Fitting a helical minibinder to an anti-sigma factor antagonist

The chemical problem at this site is how to cover a patch of leucine, valine, isoleucine and methionine side chains while accommodating the charged residues around it, mostly arginines. The target is an anti-sigma factor antagonist from a Gammaproteobacteria bacterium, possibly just one domain of it, and the binder is a 68-residue minibinder. All structures and binding outcomes here are computed, not measured.

Target sequence: MNVSTEVNNTITVARLDGRLDAAAVRNYRDELKKTTEGLDKWMILNMENVDFIDSSGLGLIVSLVRNARENNADVAISNLSAQAQTLFELTRMTRIFSIYADENSALESLS

Starting binder: SDDAIIRLLINIISILHILIDFLEDLAEDDDDEESRDDIRLFKPLKRGYKSLLRIAIRRRRRRRRRRR

Predicted structure:
């Protein structure tokens, strides 16, 4: 799994590529947690290229949201695959997290 | 398949466990009524998926006994 980040008009965009599993958590947890500590207000997790997600990966997302909110910021999710969208709906995560169809919609809404 | 359904249910239950823990922390630390409302929804949902998991395991066990 690879992660790229950029700042777009005070919003940090992290683009995830690959499997969001226990290995991704081991490799990227510290980097992404540090990123949440430096946010102005919003981070967008773009998941367009995430083709697999399990409970370890969702645990990472929850920890990033928790850490962002402790720093008076927040995390939104964009570009869920059809499979990930179904998982989010079955677990009612859509009640808890800000979810957008795509990155541009998230940027427009959060700006 | 029976195995795929069982794996999916295990994953869903694990996710709901993580979400409930997260919401319990928010409700306690921030006195957040919305988090308490969500907990009241998610705990029965988790119990429902646990019941479905038990049914799926029993169905797989019965099908394995009947194979030809």
């Amino acid at each position: 799994m690879n992660v790229s980040t950029e700042v777009n008009n005070t919003i940090t965009v992290a683009r995830l590529d690959g499997r969001l599993d226990a290995a991704a958590v081991r490799n990227y947890r510290d980097e992404l947690k540090k990123t949440t500590e430096g946010l102005d207000k919003w981070m967008i997790l773009n998941m367009e290229n995430v083709d697999f997600i399990d409970s370890s990966g969702l645990g990472l997302i929850v920890s990033l949201v928790r850490n962002a909110r402790e720093n008076n910021a927040d995390v939104a999710i964009s570009n869920l695959s059809a499979q990930a969208q179904t998982l989010f709906e079955l677990t009612r995560m859509t009640r808890i997290f800000s979810i957008y169809a795509d990155e541009n919609s998230a940027l427009e809404s959060l700006s | 398949s029976d195995d795929a359904i069982i794996r999916l249910l295990i994953n869903i239950i694990s996710i709901l466990h993580i979400l409930i823990d997260f919401l319990e922390d928010l409700a306690e630390d921030d006195d957040d009524e919305e988090s308490r409302d969500d907990i009241r929804l998610f705990k029965p949902l988790k119990r429902g998926y646990k019941s479905l998991l038990r049914i799926a395991i029993r169905r797989r066990r019965r099908r394995r006994r009947r194979r030809r």

The binder's first helix lies along the target's Leu58, Val62, Thr91 and Met93, and its second meets Arg92, Arg95 and Ile96. Each trial is compared with the reference, meaning the best design so far.

Let's talk about I55V. The binder's Ile55, in the second helix, has no steady contact with the target. The replacement leaves predicted binding about the same, so the reference stays. Valine makes no steady contact either, which probably explains the indifference.

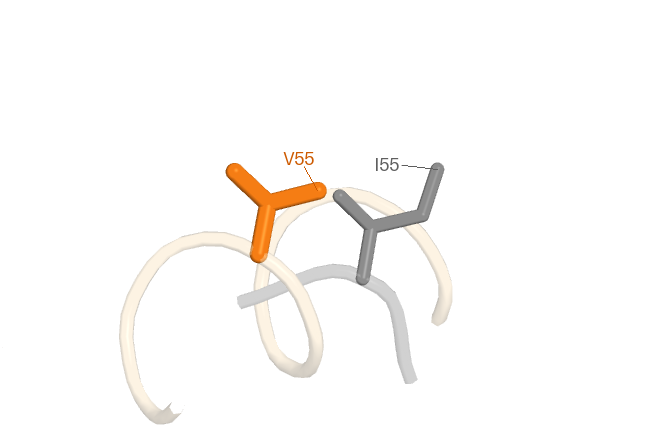
I55V, with no target residue near enough to draw; close-ups show old side chains in gray, new ones in orange and target residues in blue. These views use one predicted model apiece and draw its polar contacts as dashes; the text follows the consensus of the predictions, so the two can differ.

L41M changes a second-helix leucine that rests against the target's Arg95. Modeling suggests that the binder gains affinity, and this becomes the reference. Met41 touches both Arg92 and Arg95. An arginine has a hydrocarbon stem beneath its charged tip, and flexible methionine seems well suited to lying across two of them.

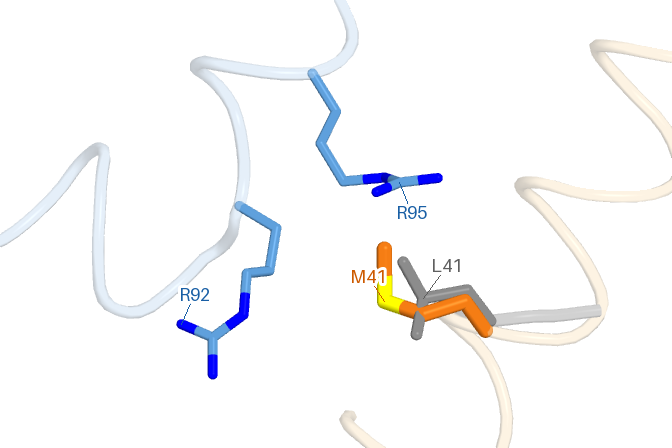
L41M with the target's Arg92 and Arg95.

L8F replaces a first-helix leucine with no steady target contact. The variant is predicted to associate less readily than the reference and is dropped. Phe8 does reach the target's Leu90, so the contacts don't explain the loss.

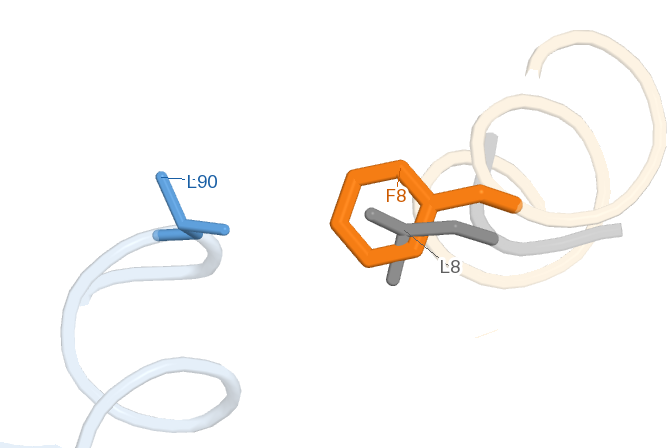
L8F with the target's Leu90.

Next is F42Q, at a second-helix phenylalanine that sits against the target's Arg92 and Ile96. Predicted binding is far weaker than the reference's. No reliable bound arrangement emerges, so there are no new contacts to read. A polar amide is presumably a poor substitute for a ring covering nonpolar surface.

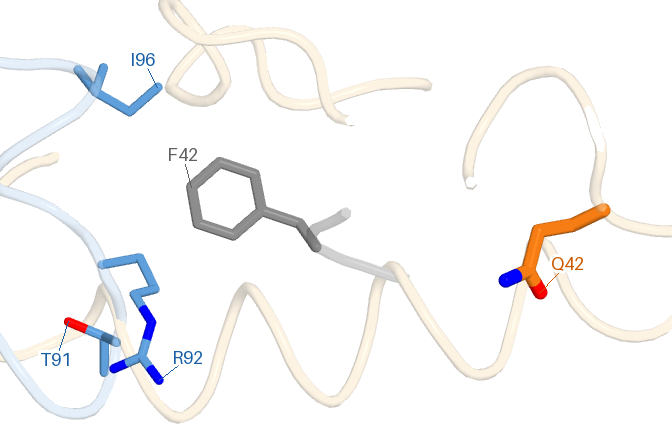
F42Q laid onto the earlier pose, with the target's Thr91, Arg92 and Ile96.

Consider I18N, where the first-helix isoleucine touches the target's Ser55, Gly59 and Val62. It badly hurts predicted binding. Asn18 only grazes Ser55, and the binder shifts. Its Asp38 gains a salt bridge to the target's Arg66, but its Asn11 loses Asp54 and Ser55, and its Ile12 loses Thr91. The likely trouble is a polar group in a spot with little to repay the water it sheds.

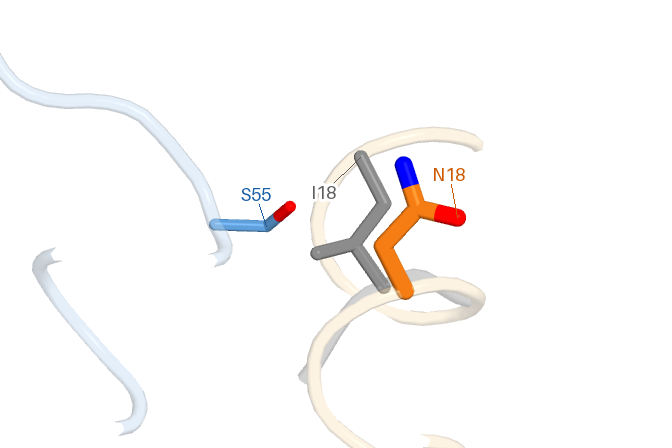
I18N near the target's Ser55, with the old binder laid onto the new pose.

F22W and D25E come together in the first helix. Phe22 contacts the target's Val62 and Arg66, and Asp25 forms a salt bridge with that arginine. With both replacements the modeled affinity rises, and the pair is carried forward. Trp22 spreads over Val62, Val65, Ile96 and Phe97, while Glu25 keeps the bridge. The broader ring is a plausible cause, but this trial cannot divide the credit.

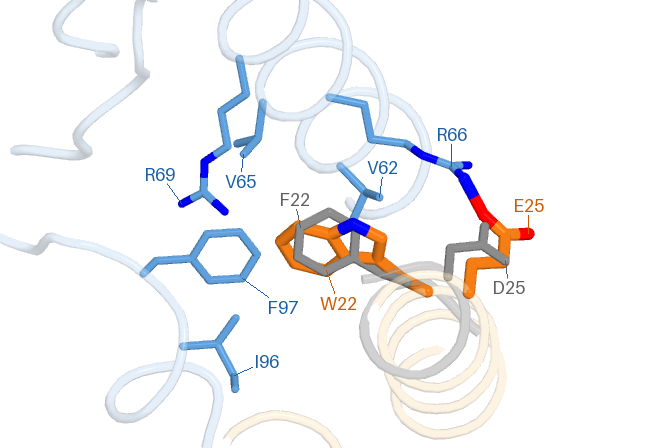
F22W and D25E with the target's Val62, Val65, Arg66, Arg69, Ile96 and Phe97.

L45F alters a second-helix leucine lying against the target's Thr91 and Arg92. The variant is expected to bind much less readily. Phe45 retains only Arg92, and first-helix contacts change too: the binder's Asn11 loses a hydrogen bond to the Ile53 backbone, its Ile15 leaves Asp54, and its Ile18 trades Leu58 for Val62. The ring may be too bulky to let both helices settle.

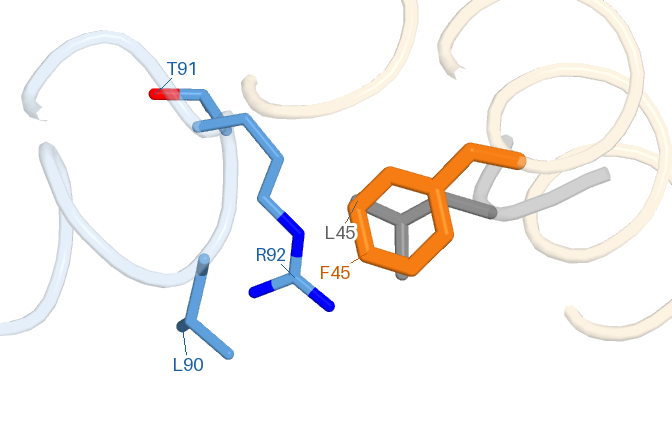
L45F with the target's Leu90, Thr91 and Arg92.

With E25R, the question is the glutamate paired with the target's Arg66. Computed binding falls far below the reference's. Arg25 puts a positive charge beside another, so repulsion probably replaces attraction. The binder's Asn11 and Ile15 also lose contacts around the target's Asp54.

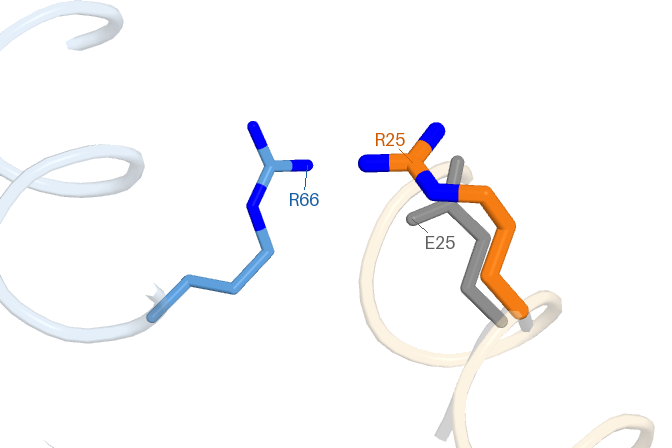
E25R with the target's Arg66.

Now take I18V. In the current reference, Ile18 touches the target's Ser55 and Leu58. The replacement helps predicted binding and is kept. Val18 touches only Leu58, while the binder's Asn11 loses a hydrogen bond to Ser55 and its Leu19 leaves Phe97, so the contacts alone don't account for the gain. Given the asparagine result, my inference is that this position suits something compact but still nonpolar.

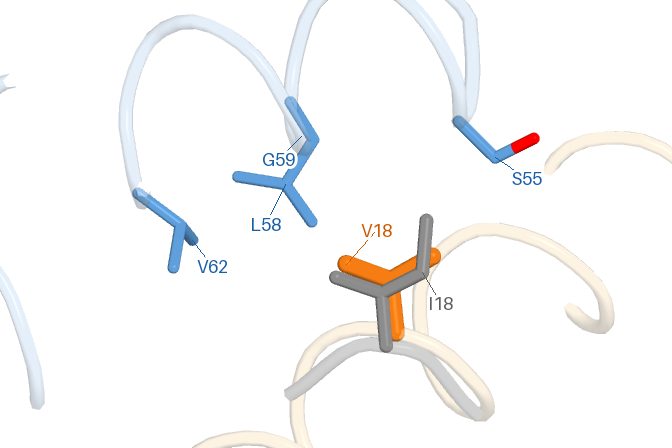
I18V with the target's Ser55, Leu58, Gly59 and Val62.

I15F changes a first-helix isoleucine surrounded by the target's Asp54, Ser55, Leu58, Leu87, Thr91 and Met93. Modeling suggests a large loss of affinity. Phe15 reaches Ile53 and Phe88 but gives up Thr91. The binder's Asn11 loses its hold on Ile53 and Asp54, and its Leu19 moves from Leu58 to Ile96. The pocket probably takes the ring only at the expense of neighboring contacts.

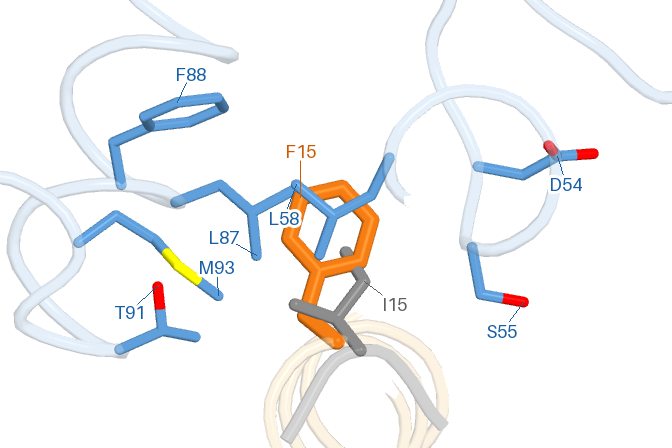
I15F with the target's Asp54, Ser55, Leu58, Leu87, Phe88, Thr91 and Met93.

W22F and L23F are tried together. Trp22 covers the target's Val62, Val65, Ile96 and Phe97, and Leu23 touches Ile96. This variant is predicted to associate less readily than the reference. Phe22 keeps only Val62, Phe23 still meets Ile96, and the binder's Asp38 loses both Ile96 and its salt bridge to Arg95. Reduced coverage at position 22 fits the earlier result, although crowding at 23 could also contribute.

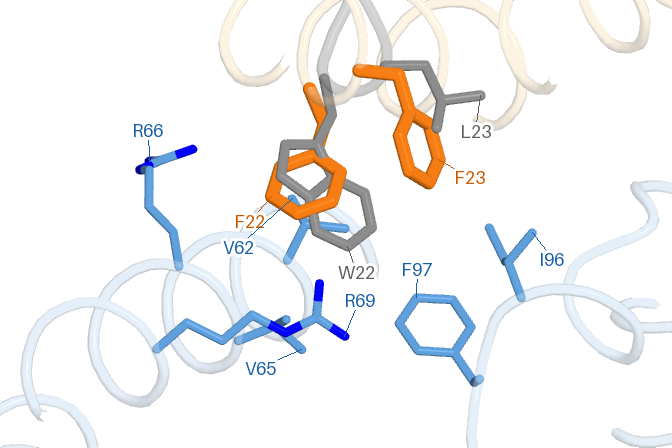
W22F and L23F with the target's Val62, Val65, Arg66, Arg69, Ile96 and Phe97.

Another pair is V18S with L23A, at residues that touch the target's Leu58 and Ile96 respectively. Predicted binding is much weaker. Ser18 just brushes Ser55, Ala23 has no steady contact, and the binder's Trp22 slips off Val65 and Phe97. Both replacements remove nonpolar surface, so either could be responsible.

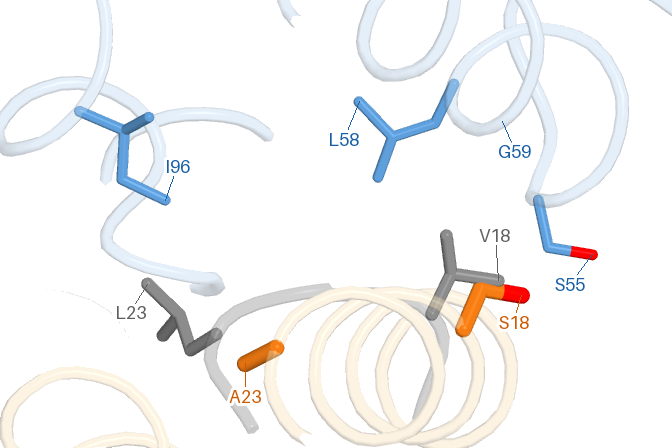
V18S and L23A with the target's Ser55, Leu58, Gly59 and Ile96.

Let's look at F42E, which swaps the ring on the target's Arg92 and Ile96 for an acid. It severely hurts predicted binding. The model finds no dependable placement for the binder. A nearby arginine might seem to invite glutamate, but the ring's nonpolar cover apparently matters more.

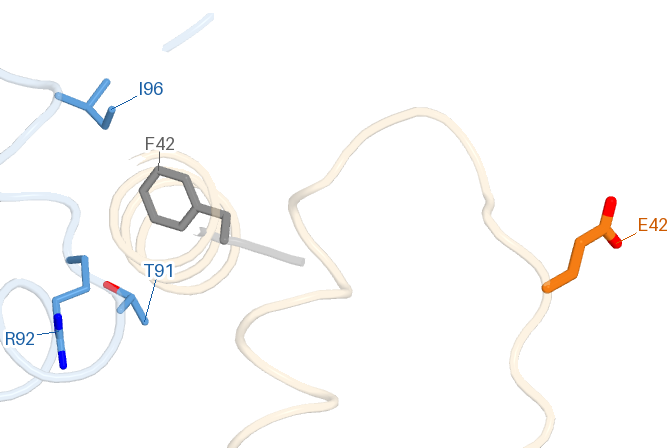
F42E laid onto the earlier pose, with the target's Thr91, Arg92 and Ile96.

F42Q is then tried on the current reference, where Phe42 still contacts the target's Arg92 and Ile96. Modeled affinity drops sharply, again without a trustworthy complex. The gains made elsewhere evidently cannot compensate, and since glutamine is neutral, charge alone is unlikely to explain the glutamate result.

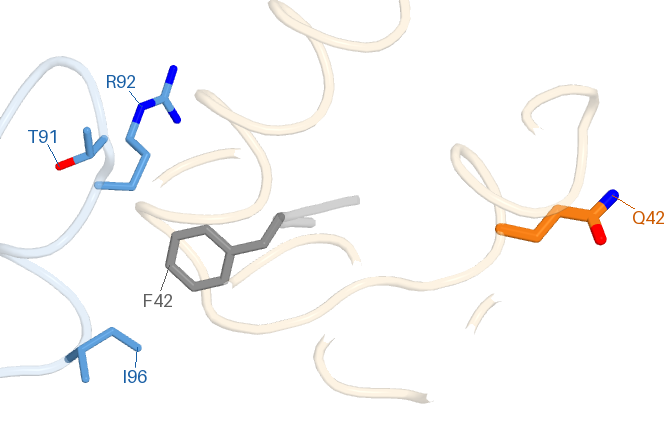
F42Q in the updated binder, laid onto the earlier pose, with the target's Thr91, Arg92 and Ile96.

I12W replaces a first-helix isoleucine that sits on the target's Leu90 and Thr91. The variant is predicted to associate far less readily. Its position on the target is uncertain, so I can only guess that tryptophan is too large for this spot.

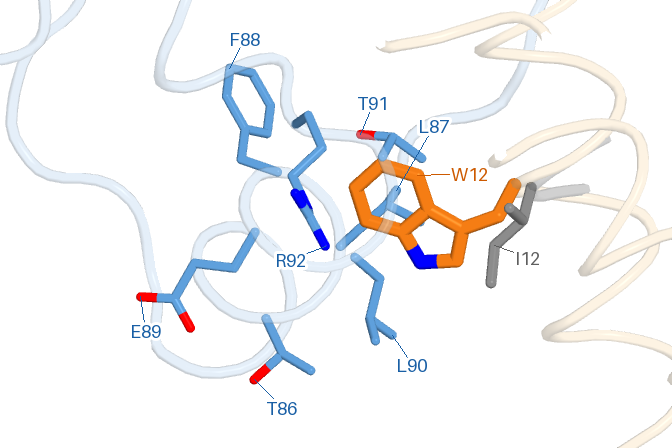
I12W laid onto the earlier pose, with target residues Thr86 through Arg92.

For L16T, the residue in question is a first-helix leucine touching the target's Thr91. Computed binding is weaker than the reference's. Thr16 keeps that contact, while the target's Ile96 gains the binder's Leu19 and loses its Asp38. These changes explain little, though threonine offers less nonpolar surface and generally favors helices less than leucine does.

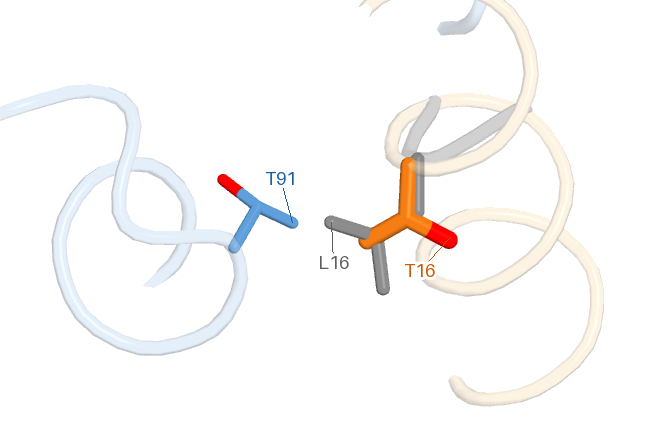
L16T with the target's Thr91.

Consider E25D with F42K. Glu25 pairs with the target's Arg66, and Phe42 lies on Arg92 and Ile96. Together the replacements greatly hurt predicted binding, and no convincing complex forms. Lysine is the likelier culprit, since Asp25 makes the bridge in the starting design and the other polar residues at 42 fare similarly, but the two are not tested separately.

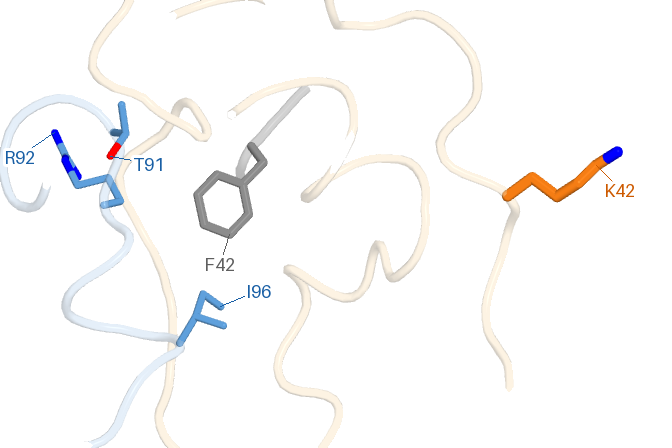
F42K laid onto the earlier pose, with the target's Thr91, Arg92 and Ile96.

The best design overall carries L41M, F22W, D25E and I18V. It is predicted to bind far better than the start, with a confidently modeled interface.

Final binder: SDDAIIRLLINIISILHVLIDWLEELAEDDDDEESRDDIRMFKPLKRGYKSLLRIAIRRRRRRRRRRR

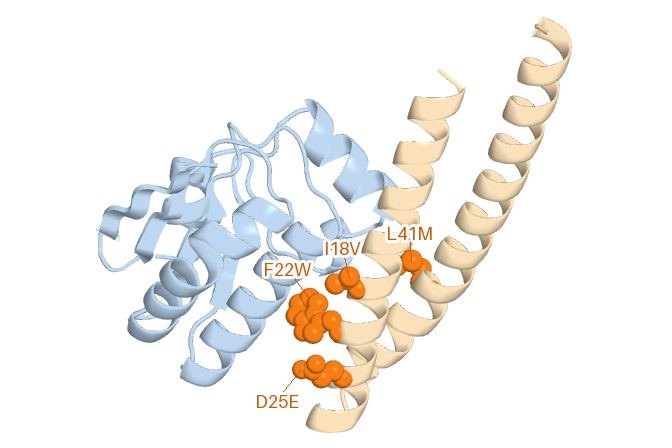
The final complex, with the target in pale blue, the binder in pale orange and the side chains that differ from the start as orange spheres.

For this target, the predictions favor a nonpolar face with carefully sized side chains. On the binder's first helix, that means isoleucine at 12 against the target's Leu90 and Thr91, isoleucine at 15 among Leu58, Leu87 and Met93, a compact valine at 18, and leucines retained at 16, 19 and 23. The favored design has tryptophan at 22, spanning Val62, Val65, Ile96 and Phe97. On the second helix, the predictions favor methionine at 41, phenylalanine at 42 and leucine at 45, all against the target's Arg92.

Around that face, the modeled binder places acids at 25 and 38 opposite the target's Arg66 and Arg95, while its Asn11 and Tyr49 hydrogen bond to the target backbone. The predictions argue against polar residues at 18 or 42, a positive charge at 25, and aromatic rings at 8, 12, 15 or 45, even where a larger side chain reaches more of the target.